An aspartate on a helix of RimM, a 16S rRNA processing protein from a Bacillota bacterium, sat at the middle of this site, with a glutamine on one side and hydrophobic residues and strands on the other. The binder was a nanobody, numbered here sequentially along its chain. All structures and outcomes below came from computational prediction, and none was confirmed by experiment.

Target: MEKITISRPVVWKAVVTDRLREELRQELKLAINRLEMEIQQLEFQSKRVLPELERQNLKRAVEMRQQIEEEKHKRRQALERLTQQMQDVDRLETGEEIARGTLDSWIEVSVGDDFSAKLYAEIVTKDDKVIELREGRPEA

Starting nanobody: EVQLVESGGGLVQAGGSLGLSCSASGLLFSIYAMGWYRQAPGKQREFVARIRSGGRTDYADTVKGRFTISRDNAKNTVYLQMNSLKPEDTAVYYCSSEVGGRVVYWGQGTLVTVSS

A model of the two together, with the target as the first chain:
Amino acid sequence: MEKITISRPVVWKAVVTDRLREELRQELKLAINRLEMEIQQLEFQSKRVLPELERQNLKRAVEMRQQIEEEKHKRRQALERLTQQMQDVDRLETGEEIARGTLDSWIEVSVGDDFSAKLYAEIVTKDDKVIELREGRPEA
Amino acid sequence: EVQLVESGGGLVQAGGSLGLSCSASGLLFSIYAMGWYRQAPGKQREFVARIRSGGRTDYADTVKGRFTISRDNAKNTVYLQMNSLKPEDTAVYYCSSEVGGRVVYWGQGTLVTVSS
Repeated sequence: MEKITISRPVVWKAVVTDRLREELRQELKLAINRLEMEIQQLEFQSKRVLPELERQNLKRAVEMRQQIEEEKHKRRQALERLTQQMQDVDRLETGEEIARGTLDSWIEVSVGDDFSAKLYAEIVTKDDKVIELREGRPEA
Repeated sequence: EVQLVESGGGLVQAGGSLGLSCSASGLLFSIYAMGWYRQAPGKQREFVARIRSGGRTDYADTVKGRFTISRDNAKNTVYLQMNSLKPEDTAVYYCSSEVGGRVVYWGQGTLVTVSS
């Protein structure tokens, strides 16, 4: 056997453009919207359940209110973080490369190959077009 | 809240090695450049190393060839491997996250002491 096919990861990098910043903002907006909906659901749960529970068992009502407020607080903190990161996306410098993820690829390995150089690759995109393919680990 | 937490600091003898790590939470790690700065007693905080999201690295001249910065985006962690340590490397080491040429978040720091 002179050749074998193996899998290796490929790092996907994207060049920062106005379009990429807008895409990242939309991803953050979706996460923000989900948290806002969860806070709204916790508020509806409180309004629906706590008045009746207060009449039946004040101690349990106090405990439930505390639990609901803790869950709302966690989500408000997450909203603050995502809102700040929306601003950080605006500060990304056009032309910089950012990592977007890792893909799988398959390569042939032959006797005599530089094995370590074959184990690393990158795909660079700009506005969804592949503009560069790189092999081998970059120098540190 | 964004948190950068350093670990790995300690006492090491000159010529030795030490690995620092910085765990990040509460941020979209992959869009930030990550870095290390250090501050010796009575001195200003100085740049040590930076690794950009795309993997490009920068080093201060005083550490080039001895220190290696790396990052693991899956673990939201940045590392600083410090080799051939000198007493002059004694400092509190701070993790940073950067965007647009500015540090936007700082860690609390971890002390590295290099004894002769």

At the start, the binder's Y32 and V99 lay against that aspartate, D88. CDR1 made backbone hydrogen bonds to the target's Q85, while CDR2 met the target's K13 and the strand from E96 to A99. Each step was compared with the reference, meaning the best design up to that point.

## Step 1: R56→N/Y59→M

Neither of these binder CDR2 residues had a steady contact with the target. Replacing them was predicted to be harmless but no improvement, so the reference stayed. N56 and M59 made no steady contact either, which probably explains the indifference.

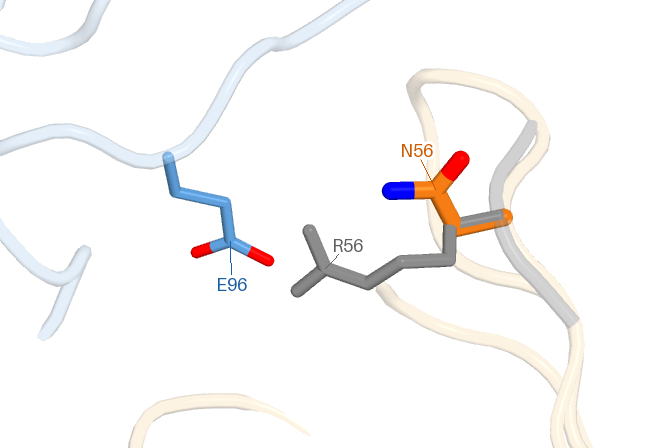
R56→N near the target's E96, with the old side chain gray, the new one orange and target residues blue. Throughout, dashed lines are the polar contacts of just the one model drawn; the text counts only contacts that most of the models share.

## Step 2: S30→V/T57→D

The binder's S30, in CDR1, grazed the target's I98 and A99, and T57, in CDR2, grazed the target's A140. The pair came out ahead in the prediction and became the reference. V30 still only brushed the same residues, and D57 had no steady partner. Valine may suit that nonpolar spot, but the contacts did not explain the gain or show which change supplied it.

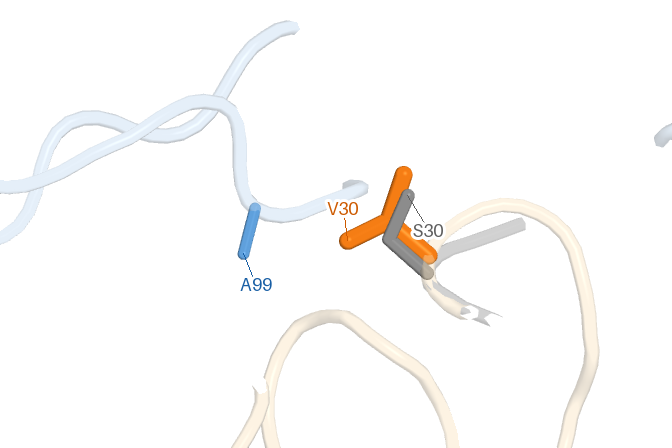
S30→V beside the target's A99.

## Step 3: V99→L/G100→V

In CDR3, the binder's V99 rested on the target's D88, R91 and L92, with G100 just reaching R91. These changes were predicted to be very harmful and were dropped. The variant had no reliable placement on the target. Both changes added bulk, so crowding was plausible, as was losing a backbone shape that needed glycine.

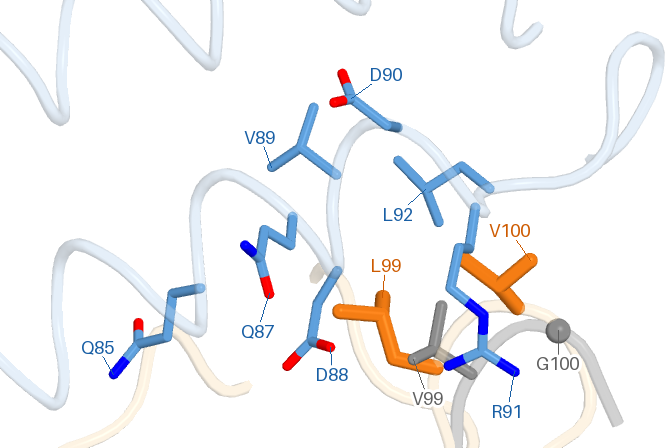
V99→L/G100→V laid onto the earlier pose, with target residues including D88, R91 and L92.

## Step 4: R52→Y

The binder's R52, in CDR2, formed a salt bridge with the target's E96. Tyrosine came out behind in the prediction and was not kept. Y52 found no steady contact, although the binder's R56 took over the bridge and its V104 settled against the target's D88. Those gains apparently did not make up for losing the original charge pair.

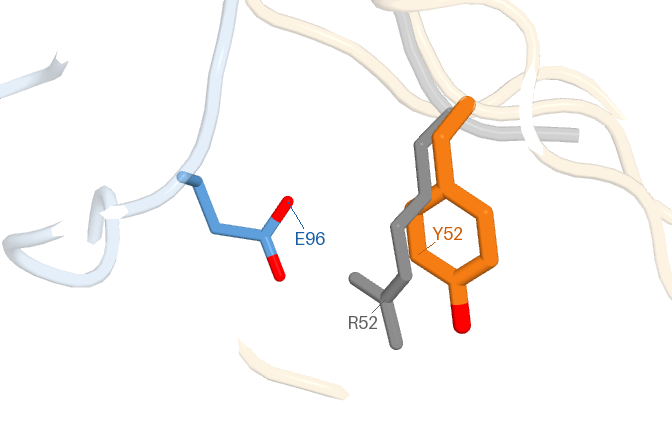
R52→Y with the target's E96.

## Step 5: Y32→F

The binder's Y32, in CDR1, lay against the target's D88 and hydrogen-bonded to it. This lone change was predicted to be severely harmful, and the reference stood. No dependable binding pose emerged. Phenylalanine keeps the ring and lacks only the hydroxyl, so that group's bond to the aspartate was probably a key anchor.

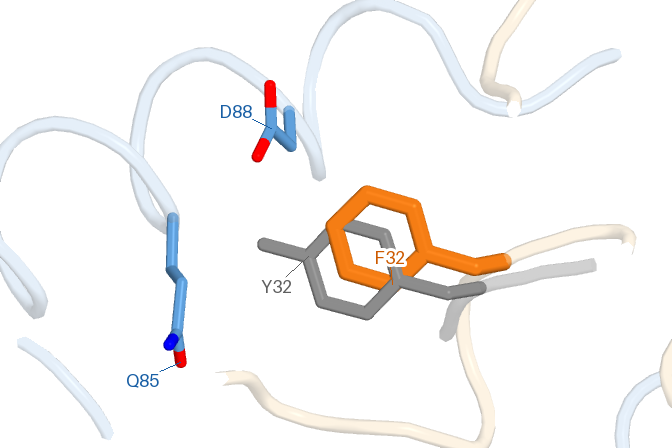
Y32→F with the target's Q85 and D88.

## Step 6: I31→V/R52→S

The binder's I31, in CDR1, nestled against the target's D88, V89 and L92, while R52 paired with the target's E96. The variant came out far behind in the prediction and was discarded. It could not be positioned with confidence. Trimming a hydrophobic contact and removing a salt bridge could both have contributed, though only position 52 had shown sensitivity on its own.

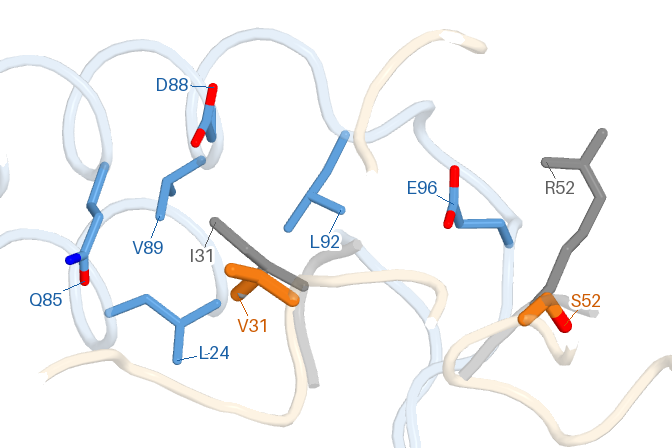
I31→V/R52→S with target residues including V89, L92 and E96.

## Step 7: L28→I/V104→D

The backbone of the binder's L28, in CDR1, hydrogen-bonded to the target's Q85, and V104, in CDR3, lightly touched the target's D88 and R91. The prediction put this pair far behind, so it was set aside. Again there was no trustworthy pose. Isoleucine's branching near the backbone may have disturbed CDR1, or the new aspartate may have been repelled by D88.

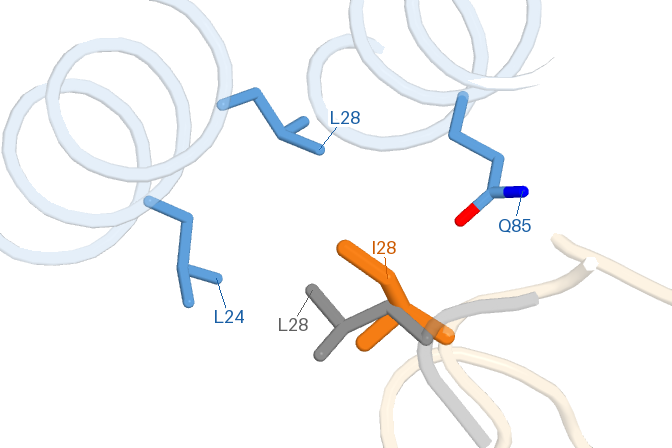
L28→I with the target's L24, L28 and Q85.

## Step 8: S53→V/G100→D

The binder's S53, in CDR2, sat on the target's I98 and hydrogen-bonded to the backbone of A99. In CDR3, G100 skimmed the target's R91. Together the changes were predicted to be very harmful and were rejected. With no convincing pose, the cause stayed open. Valine cannot make serine's hydrogen bond, but G100 had also been replaced in step 3 with a similar result, making the glycine a suspect.

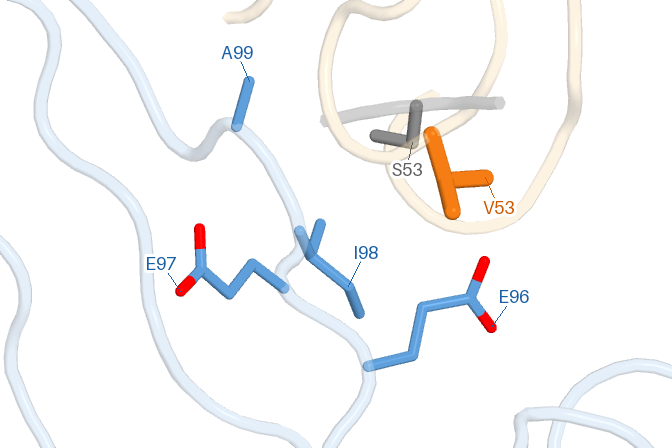
S53→V against the target's E96, E97, I98 and A99.

## Step 9: G26→D

The binder's G26, in CDR1, made a backbone hydrogen bond to the target's Q85. Aspartate was predicted to be helpful, and this design became the reference. D26 itself only brushed Q85, but the binder's L28 now leaned on the target's L24 and L28, and the binder's Y105 met the target's Q84. The benefit therefore seemed indirect, perhaps from a loop that seated better once it lost a flexible glycine.

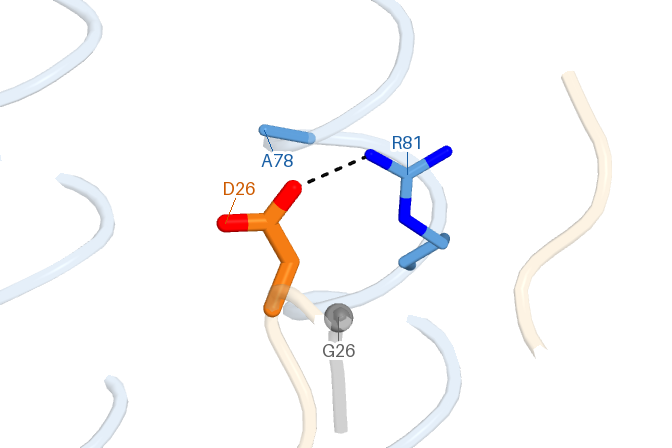
G26→D near the target's A78 and R81.

## Step 10: D26→Y/S53→P

The binder's D26 had only slight contact with the target's Q85, while S53 held the target's I98 and the A99 backbone. The pair came out level in the prediction and was not adopted. Y26 lay on Q85, and P53 on the target's E96 and I98, without serine's hydrogen bond. The binder's Y32 gained packing and a hydrogen bond with Q85, while its Y105 lost a bond to the target's D88. Gains and losses may have cancelled, and the serine's bond looked dispensable in this combination.

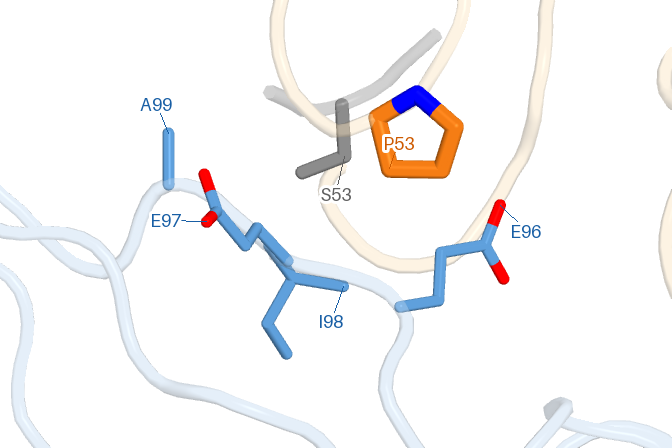
S53→P against the target's E96, E97, I98 and A99.

## Step 11: V104→P/Y105→D

In CDR3, the binder's V104 grazed the target's D88 and R91, and Y105 lay on Q84 and hydrogen-bonded to D88. This variant came out ahead in the prediction and took over as the reference. P104 had no steady contact, but D105 formed a salt bridge with the target's R81. The binder's Q3, in the framework, and Y32 also bonded to R81, and Y32 gained a bond to Q85, while the binder's V99 left the target's L92. The polar network around R81 was the likely benefit, although proline may have helped by shaping the loop.

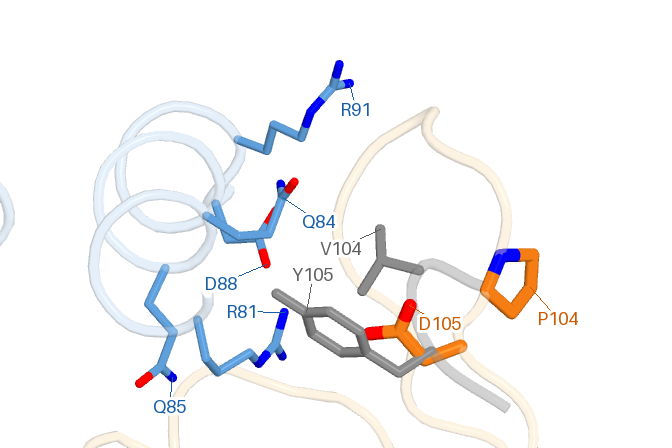
V104→P/Y105→D with the target's R81, Q84, Q85, D88 and R91.

## Step 12: D26→G/L28→P

By now the binder's D26 pressed against the target's R81 and Q85 and formed a salt bridge with R81. The binder's L28 lay on the target's L24 and L28, with its backbone bonded to Q85. Changing both was predicted to be strongly harmful, leaving the reference in place. G26 made no steady contact, and P28, which has no backbone NH to donate, hardly reached Q85. The binder's F29 moved onto Q85, but its Q3, L27 and V30 lost contacts with the target's R81, L82 and A99, respectively. CDR1 seemed to have loosened broadly.

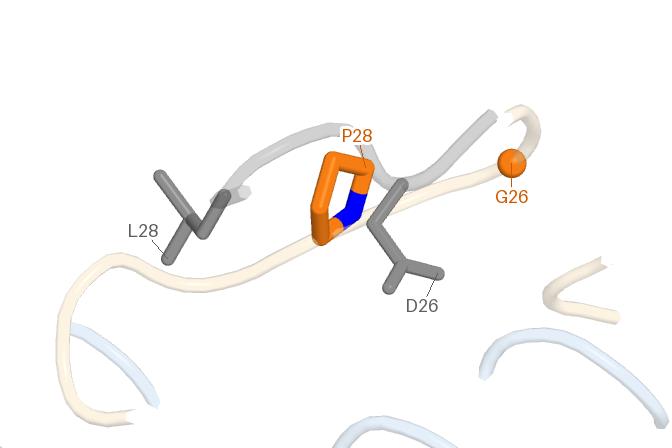
D26→G/L28→P, with the old binder laid onto the new pose and no target residue close enough to draw.

## Step 13: D26→S

Here the binder's D26, with its salt bridge to the target's R81 and its packing on R81 and Q85, was changed alone. Serine came out behind in the prediction and was dropped. S26 hydrogen-bonded to Q85, but the binder's Q3 and Y32 lost their bonds to R81, and its L28 lost the backbone bond to Q85. A small neutral side chain probably offered R81 too little, in either charge or surface.

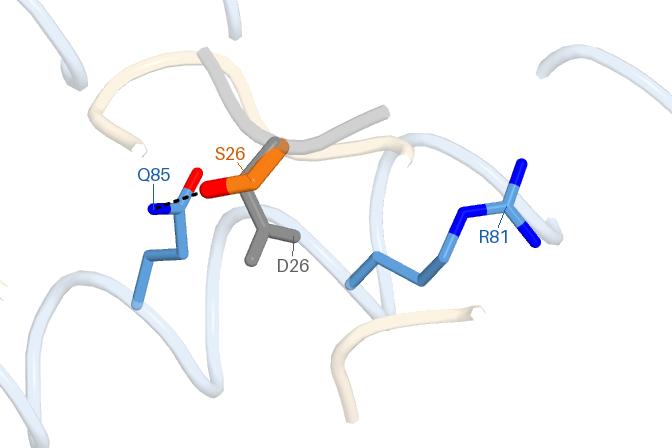
D26→S with the target's R81 and Q85.

## Step 14: L27→S/R102→T

The binder's L27, in CDR1, rested on the target's L28 and L82 and bonded to Q85 through its backbone. R102, in CDR3, lay against the target's D88 and R91 and formed a salt bridge with D88, despite the like charges of R81 and R91 nearby. The pair was predicted to be very harmful and went no further. No credible pose remained. Any relief from repulsion was presumably outweighed by losing the hydrophobic contact, the salt bridge or both.

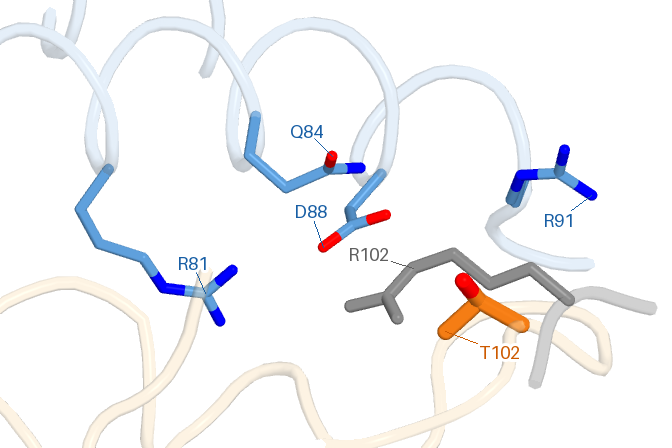
R102→T laid onto the earlier pose, with the target's R81, Q84, D88 and R91.

## Step 15: D26→W/R56→E

The binder's D26 still paired with the target's R81 and lay on Q85, while R56 only skimmed the target's E96. These changes were predicted to be harmless, without enough gain to replace the reference. W26 spread over the target's R81, Q84 and Q85, and E56 had no steady contact. The binder's Q3 and Y32 lost their bonds to R81, but its R102 was no longer close to that like charge. Broad aromatic packing may have made up for the lost salt bridge.

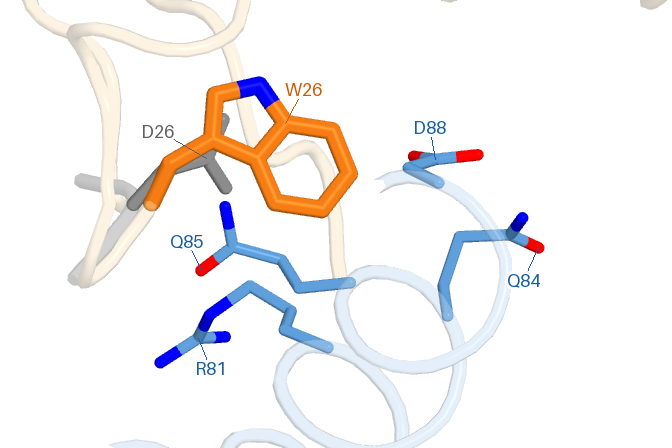
D26→W with the target's R81, Q84, Q85 and D88.

## What the target wants

The best design was the one from step 11, carrying G26→D/S30→V/T57→D/V104→P/Y105→D. It came out far ahead of the start in the prediction, with a moderately confident interface.

Final nanobody: EVQLVESGGGLVQAGGSLGLSCSASDLLFVIYAMGWYRQAPGKQREFVARIRSGGRDDYADTVKGRFTISRDNAKNTVYLQMNSLKPEDTAVYYCSSEVGGRVPDWGQGTLVTVSS

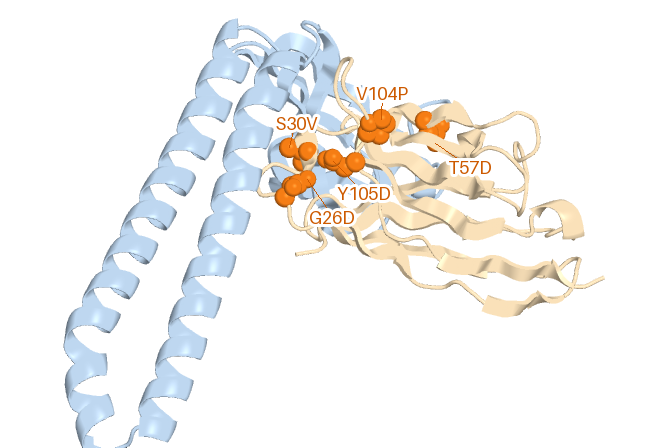
The whole final complex, with the target pale blue, the binder pale orange and side chains that differ from the start as orange spheres.

The predictions favored tyrosine at binder position 32, bonding to the target's D88, Q85 and R81. Around R81 they favored aspartates at binder positions 26 and 105, the latter tested only with P104. Aromatics at 26 held level in paired changes, whereas serine and glycine fared worse.

The favored designs also kept the binder's L27, L28 and I31 on the target's hydrophobic helix residues, the CDR1 backbone bonded to Q85, and the binder's V99 and R102 against D88 and R91. On the target's strand, the binder's S53 met I98 and A99, though proline was tolerated in one pairing. Arginine was preferred to tyrosine at binder position 52, although its bridge to E96 was not among the final contacts.

The clearest thing to avoid was removing the hydroxyl of the binder's Y32. With less certainty, since these changes came in pairs, the predictions also argued against replacing G100, enlarging V99, altering L28, putting aspartate at 104, or shortening L27, I31 or R102.